# A minibinder against thymidylate kinase

The target is thymidylate kinase from Actinomycetes, the enzyme that phosphorylates dTMP to dTDP. The site considered here comprises a helix and a neighbouring strand toward its C-terminus, together with its N-terminal segment.

Target sequence: MLAERFLRQGLPGRRHLPATAHRRGGHRAVPHHRTAPVADHPAPLMTNGLFIAVEGPNGVGKTTTAARLADRLRASGSAVHVTTEPSGTALGKLIRATESSLTGRALALAVAADRYAHIETEIAPALAAGMTVISDRYVQSSLVLQRLDGLPVREIWHYNAHVPPASLSFYLYHTPQVLRQRLDLRARRSRLEAAGSPEQEIALYEEAFAFLAARGWRQALINCRGLDPDGVATRLLRHLEQLGT

Starting binder, 66 residues: MKKSFLEKLEKSDDPFKELKAQAFKEIEKELKGNKKLEEKLYKELKNAKSEEEILVVKVFFRKKAR

The two are predicted to dock like this:
Amino acid sequence: MLAERFLRQGLPGRRHLPATAHRRGGHRAVPHHRTAPVADHPAPLMTNGLFIAVEGPNGVGKTTTAARLADRLRASGSAVHVTTEPSGTALGKLIRATESSLTGRALALAVAADRYAHIETEIAPALAAGMTVISDRYVQSSLVLQRLDGLPVREIWHYNAHVPPASLSFYLYHTPQVLRQRLDLRARRSRLEAAGSPEQEIALYEEAFAFLAARGWRQALINCRGLDPDGVATRLLRHLEQLGT
Amino acid sequence: MKKSFLEKLEKSDDPFKELKAQAFKEIEKELKGNKKLEEKLYKELKNAKSEEEILVVKVFFRKKAR
Repeated sequence: MLAERFLRQGLPGRRHLPATAHRRGGHRAVPHHRTAPVADHPAPLMTNGLFIAVEGPNGVGKTTTAARLADRLRASGSAVHVTTEPSGTALGKLIRATESSLTGRALALAVAADRYAHIETEIAPALAAGMTVISDRYVQSSLVLQRLDGLPVREIWHYNAHVPPASLSFYLYHTPQVLRQRLDLRARRSRLEAAGSPEQEIALYEEAFAFLAARGWRQALINCRGLDPDGVATRLLRHLEQLGT
Repeated sequence: MKKSFLEKLEKSDDPFKELKAQAFKEIEKELKGNKKLEEKLYKELKNAKSEEEILVVKVFFRKKAR
């Protein structure tokens, strides 16, 4: 009952309803000397291609999974563009170069700015050309990593509220023990990788999932336990097939 | 005599019984003996039909406990 409401754009919840389920564009007719209000649920991009986000805690295998999914889709005849956030642009590179010293709102705003530019200059054009886009990280990463950096979820969302929803967001999941083992094998960690434990990242991804589910985003949990990368890609493909029905 | 909510979840025929039982254990501790919220948690977990729905229930009640 309650879970169905959140997954189906739940109406009145408890304390913090998302401004609801309005594919009508959540706008008041009340004039307050401002432009038309921003819709609470940005419309999906009007394209022929799918926009897929691959998300999950550090160490879960996002990059490998995105690459394997792309290979599988290309083998079946799809044109596929794989990308990542922060983007490969000058702004995205600057963000990566300053992650250890740039913190708080400055980092959150910089990542959000890069995301809007990434959508406009790379993601949206590829979708308009009929390609499927697979992004290794999207807004969910901000709803997690900037929470580790101490910002409240609603502030992070305010910076990102105009991003288009992905066609489907995949949340890769593994046990904290495996994630810790994979992270312990790394030679170096970034500031934010070091700031959180696997348990903290998992919990924050759960919260991001629920936050965006209440906003009508299509999302799936993918349990990676016992699966190699091809097995994980098979699970993703099954969800994409069901999306078309 | 009735079984506890946790026992009811653990012994159900539900394909998600292990996930539901685990979710109940995690959140029950945070409810600090609030039997009304425990009953609501149980009912929502019982009715959940997917891993995603179980996760949403878990997050909702965690927030209620704060």

All structures and binding outcomes here are computed, not measured.

In the starting model, binder helix 4 lies against target Glu206, Glu207, Phe209, Ala210 and Leu221, while helices 3 and 4 both touch the target's N-terminal segment. Each design is built on, and compared with, the parent sequence, meaning the best one so far.

## Helix 4 and the target's helical face

Once p.Leu55Lys + p.Val57Tyr is introduced, predicted binding becomes far weaker. Binder Leu55 normally rests against target Glu206, Phe209 and Leu221, and Val57 against target Ala3, but the variant cannot be placed reliably. Burying a charge beside Phe209 and Leu221 is a plausible cause, although the bulky tyrosine may contribute.

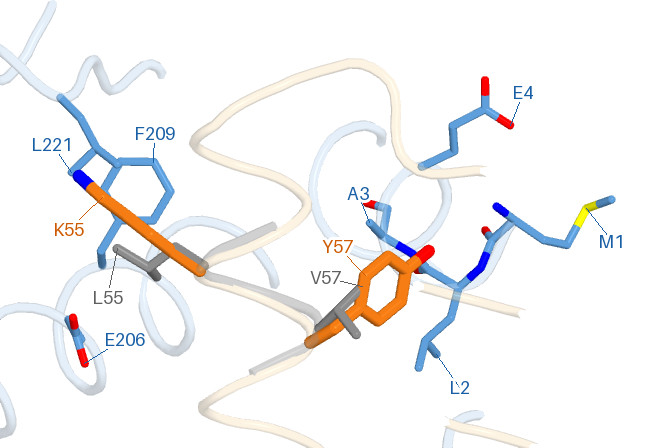
Substitutions p.Leu55Lys + p.Val57Tyr on the parent's pose near target Ala3, Glu206, Phe209 and Leu221, with old side chains gray, new ones orange and target residues blue. Throughout, dashed lines are the polar contacts of just the one model drawn; the text counts only contacts that most of the models share.

On computed evidence, p.Phe60Asp + p.Arg66Phe seems to hurt binding. Binder Phe60 gives up its packing against target Leu2 and Phe6, and Arg66 its salt bridge to target Glu207; neither replacement finds a lasting partner. The binder shifts, and its Glu44 and Glu53 lose target Leu2 and Ala3, respectively. Removing a positive charge near target Arg147 apparently does not compensate.

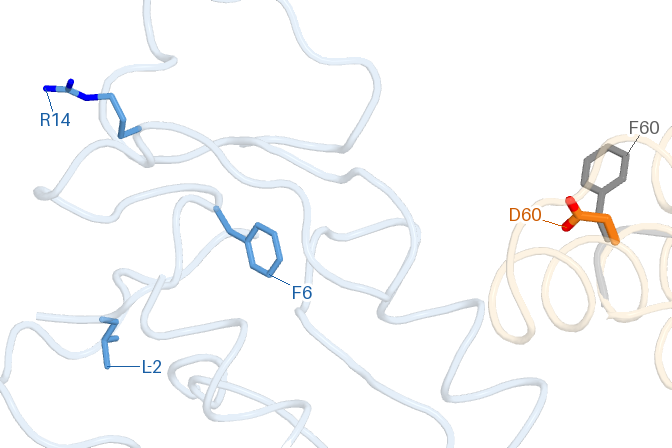
Substitution p.Phe60Asp with target Leu2, Phe6 and Arg14.

Modelling suggests that with p.Glu52Thr + p.Leu55Tyr + p.Arg66Lys the binder loses much of its affinity. Binder Glu52 lies against target Leu7, Phe209 and Leu221 and hydrogen-bonds to the Leu221 backbone. No dependable arrangement emerges for the variant. Threonine may fall short of that strand, tyrosine may crowd the space Leu55 fills, and lysine may alter the bridge to target Glu207.

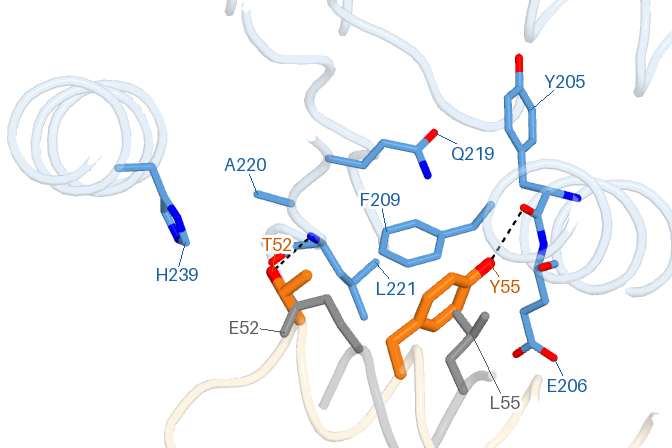
Substitutions p.Glu52Thr + p.Leu55Tyr with target Glu206, Phe209 and Leu221.

Binding after p.Lys58Tyr + p.Lys64Trp is predicted to be far weaker. Binder Lys58 forms a salt bridge with target Glu206, whereas Lys64 has no regular partner. The variant's position is uncertain, but losing a charge pair on this acidic helix is the simplest reading, without ruling out the tryptophan.

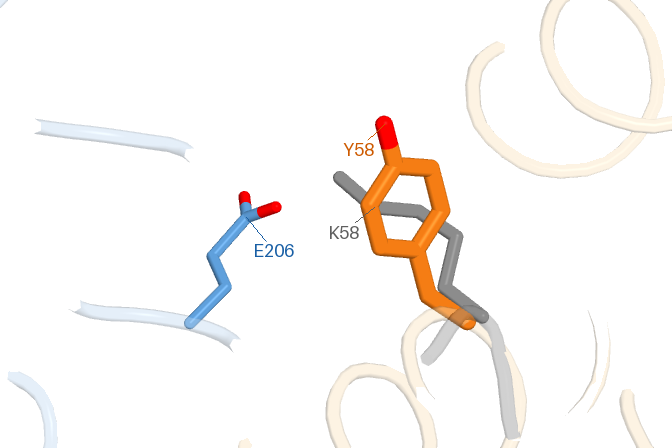
Substitution p.Lys58Tyr overlaid on the parent's pose beside target Glu206.

## The target's strand and its surroundings

The variant p.Glu44Val + p.Asn47Tyr + p.Glu52Ile shows a large loss of predicted affinity. In the parent sequence, Glu44 touches target Leu2 and hydrogen-bonds to its backbone, Asn47 grazes target Met1, and Glu52 bonds to the strand. Valine and isoleucine side chains cannot make such bonds, which may be why no convincing complex forms.

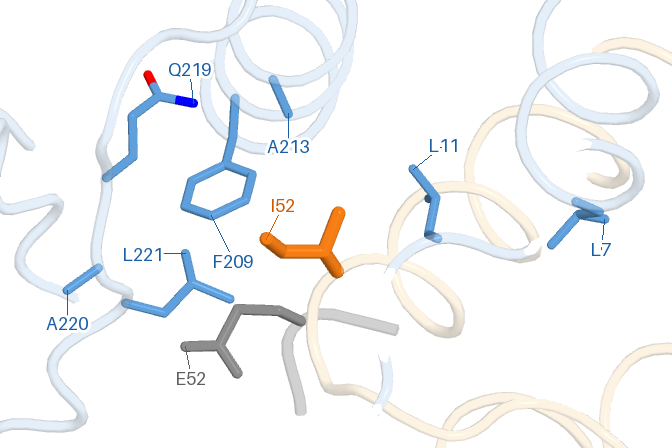
Substitution p.Glu52Ile with target Leu7, Phe209, Ala220 and Leu221.

The bottom line on p.Glu52Phe + p.Val59His is much poorer predicted binding. Binder Val59 fits against target Glu206, Glu207 and Ala210, where histidine may be too large, and phenylalanine cannot reproduce the hydrogen bond of binder Glu52. The model offers no trustworthy placement for either ring.

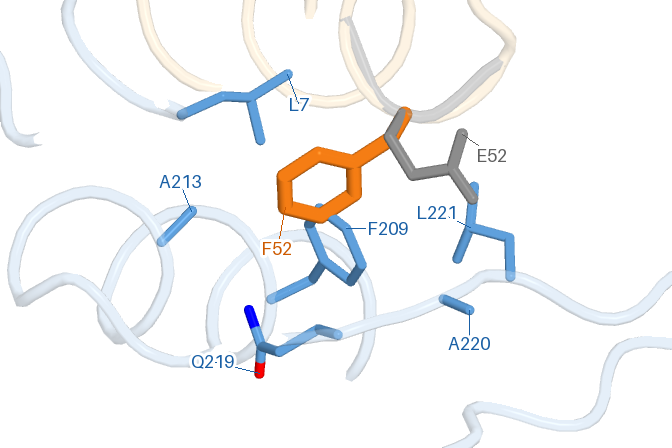
Substitution p.Glu52Phe overlaid on the parent's pose near target Leu7, Phe209 and Leu221.

Once p.Lys40Asp + p.Glu52Asp is introduced, the binder is expected to bind far more weakly. Its Lys40 makes no persistent target contact, and the variant has no well-defined docking. Aspartate keeps the charge of binder Glu52 but is one methylene shorter, so reach may matter, although the charge reversal in helix 3 could also be responsible.

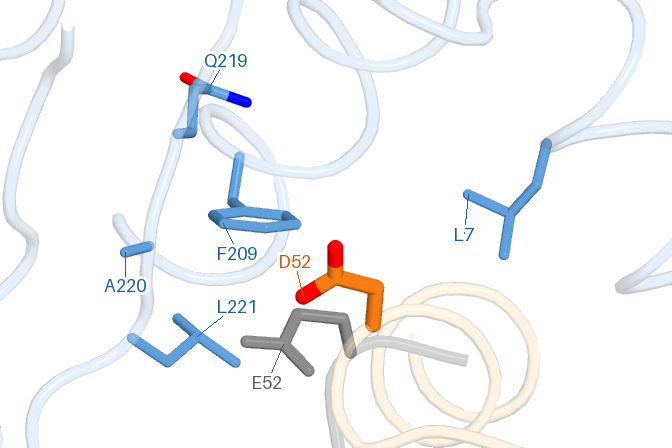
Substitution p.Glu52Asp with target Leu7, Phe209 and Gln219 to Leu221.

## Between the target's N-terminal segment and its helix

In the model, p.Ser50Thr + p.Val56Thr + p.Val57Ala appears to hurt binding. Binder Val56 nestles among target Ala3, Phe6 and Phe209, whereas the similarly shaped but polar threonine only brushes target Ala210. Binder positions 50 and 57 lose a glancing contact with target Leu7 and packing on target Ala3, respectively. The binder moves: its Glu44 and Glu52 lose their backbone hydrogen bonds, its Leu19 meets target Leu221, and its Gln22 bonds to target Tyr173. Reduced hydrophobic packing may let it slide.

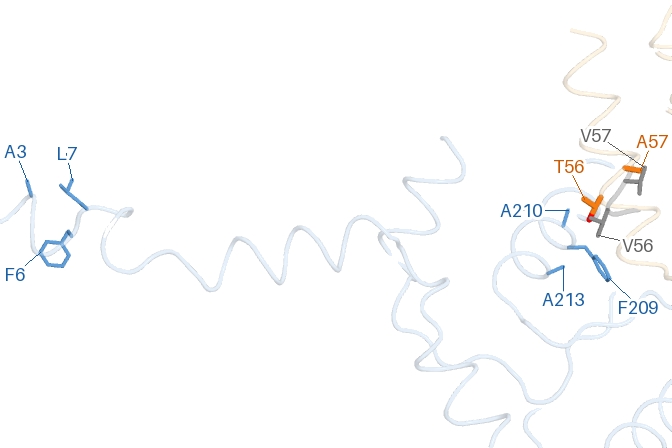
Substitutions p.Val56Thr + p.Val57Ala with target Ala3, Phe6, Phe209 and Ala210.

Modelling indicates that p.Glu53Lys + p.Phe61Leu costs a great deal of affinity. Binder Glu53 lies against target Ala3, Glu4 and Leu7, and Phe61 just reaches target Leu2. Lysine might have relieved repulsion from target Glu4, yet the variant finds no reliable position. The contacts do not explain this result.

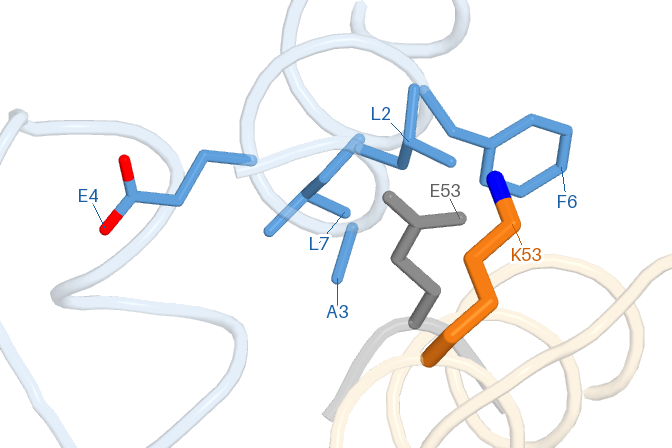
Substitution p.Glu53Lys with target Ala3, Glu4 and Leu7.

Computed binding after p.Glu44Met + p.Ser50Tyr + p.Val59Lys is much weaker. Methionine cannot keep the hydrogen bond to target Leu2, and tyrosine adds bulk where serine skims target Leu7. Lysine at binder position 59 would have acidic neighbours but may fit poorly against target Ala210. With the docking unresolved, these remain inferences.

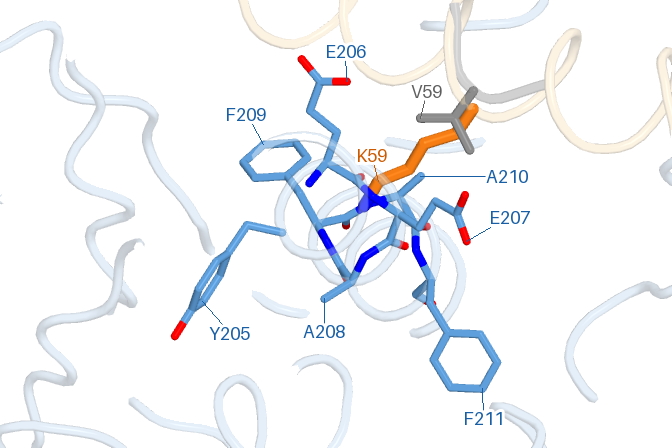
Substitution p.Val59Lys overlaid on the parent's pose near target Glu206, Glu207 and Ala210.

The variant p.Glu44Ile + p.Ser50Lys gives a predicted loss of affinity. Again the side chain bonding to target Leu2 is removed and the small serine near target Leu7 is enlarged. The complex is too uncertain to show new contacts, and either substitution could be at fault.

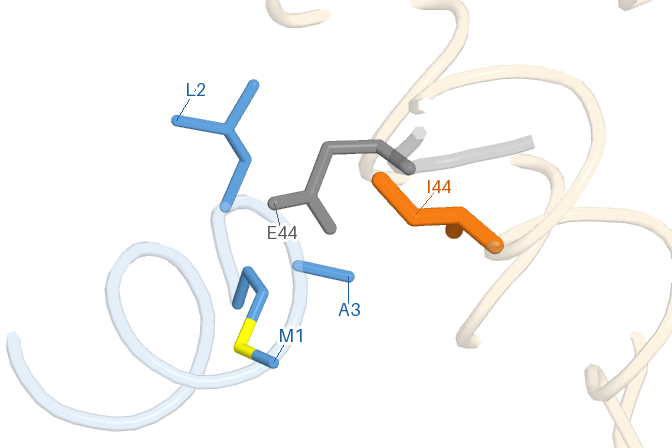
Substitution p.Glu44Ile with target Met1, Leu2 and Ala3.

For p.Val59Leu + p.Phe60Trp, the upshot is far poorer predicted binding. Both side chains stay hydrophobic but grow, one facing target Glu206, Glu207 and Ala210, the other target Leu2 and Phe6. The binder no longer settles convincingly, suggesting limited room at one or both positions.

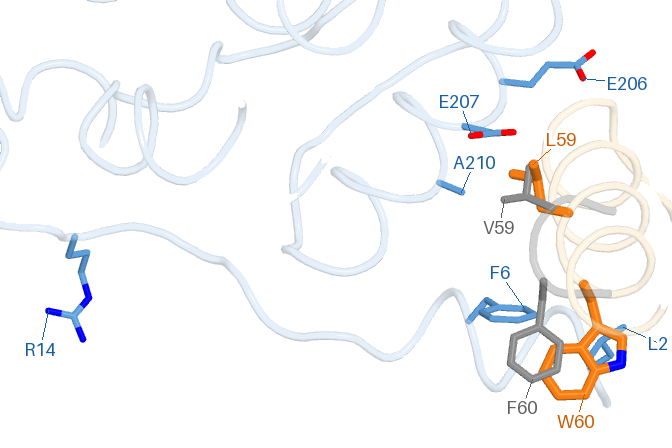
Substitutions p.Val59Leu + p.Phe60Trp with target Leu2, Phe6, Glu206, Glu207 and Ala210.

## The contact face and the helices around it

Once p.Ser4Glu + p.Glu30Lys + p.Ile54Thr is introduced, predicted binding becomes tighter, and this design becomes the parent sequence. None of these binder positions contacts the target consistently, before or after, so the effect is presumably indirect. Binder Arg62 gains a salt bridge to target Glu207, and Lys58 now packs against target Glu206, although binder Glu26 also approaches that like charge. Meanwhile, binder Glu52 releases target Leu221 and Val56 releases target Phe209, so those contacts appear dispensable here.

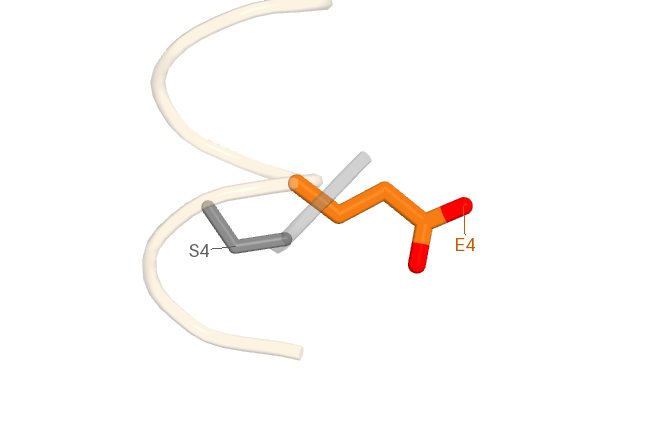
Substitution p.Ser4Glu, with the old binder laid onto the new pose and no target residue near enough to draw.

By prediction, p.Phe60Lys + p.Lys63Glu seems to help binding, and both substitutions are carried forward. In the parent sequence, Phe60 has already left the target, and neither position holds a stable contact before or after. The pose shifts, and binder Val56 loses target Phe6. Replacing an unused aromatic group with a possible charge pair along the helix may help, but the contacts give no direct explanation.

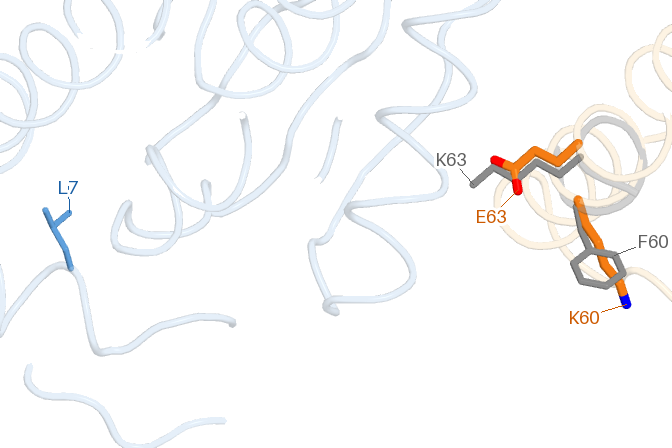
Substitutions p.Phe60Lys + p.Lys63Glu with target Leu7.

Modelling suggests that with p.Leu55Phe + p.Lys58Gln affinity falls sharply, so the parent sequence stays. Binder Leu55 sits against target Glu206 and Phe209, while Lys58 both touches and salt-bridges that glutamate. The variant cannot be docked with confidence. A larger ring may not fit and glutamine lacks the charge, but the two effects cannot be separated.

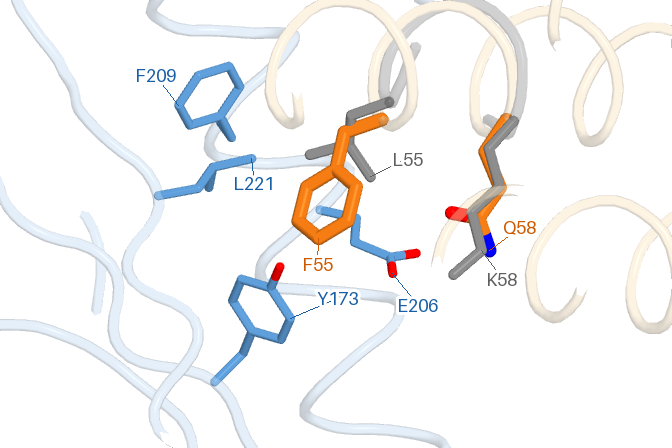
Substitutions p.Leu55Phe + p.Lys58Gln with target Tyr173, Glu206, Phe209 and Leu221.

Binding after p.Leu19Ala + p.Glu28Ala is predicted to be stronger, and both substitutions are kept. Binder Leu19 leans on target Leu221, which alanine does not, and position 28 has no steady partner either way. The binder resettles: its Glu52 regains packing and the backbone hydrogen bond with target Leu221, and its Val56 returns to target Phe209. In exchange, binder Glu52, Val56 and Lys58 stop packing against target Ala213, Ala210 and Glu206, respectively. Trimming Leu19 may clear a path to the strand, though it is not tested alone.

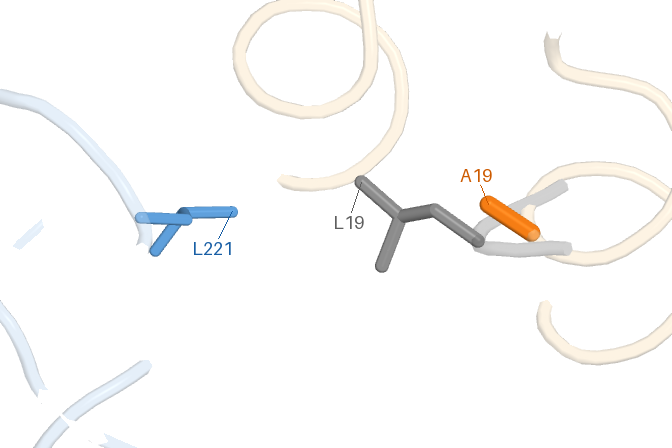
Substitution p.Leu19Ala with target Leu221.

## The interface as a whole

The best design is p.Ser4Glu + p.Leu19Ala + p.Glu28Ala + p.Glu30Lys + p.Ile54Thr + p.Phe60Lys + p.Lys63Glu. It is predicted to bind far better than the start, with a confidently modelled interface.

Final sequence: MKKEFLEKLEKSDDPFKEAKAQAFKEIAKKLKGNKKLEEKLYKELKNAKSEEETLVVKVKFREKAR

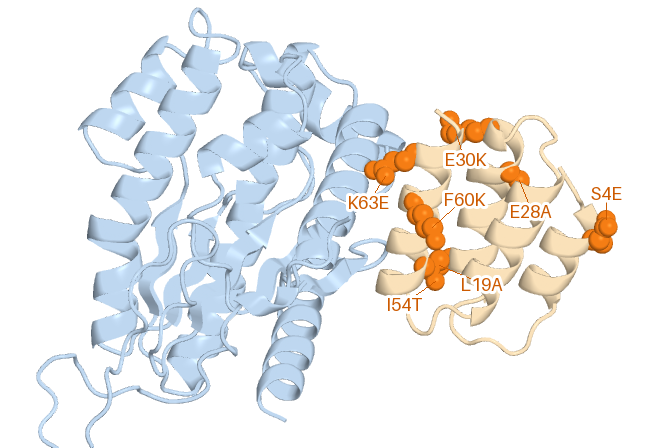
The whole final complex, with the target pale blue, the binder pale orange and side chains differing from the start as orange spheres.

The predictions favor a compact hydrophobic centre on binder helix 4: Leu55 against target Phe209 and Leu221, Val56 against target Phe209, and Val59 against target Ala210. On one side, binder Glu51 and Glu52 supply long polar side chains that hydrogen-bond to target Tyr173 and the Leu221 backbone, respectively. On the other, the positive charges of binder Lys58, Arg62 and Arg66 pair with target Glu206 and Glu207. Contacts with the target's N-terminal segment are absent from the final interface, and two like-charge pairs remain: binder Glu26 near target Glu206, and binder Arg66 near target Arg147.

Every design combines substitutions, so rules for single positions are provisional. Still, the predictions argue against replacing binder Glu52, adding bulk or charge at positions 55 and 59, making position 56 polar, or neutralizing Lys58. They favor preserving that face and adjusting the residues around it.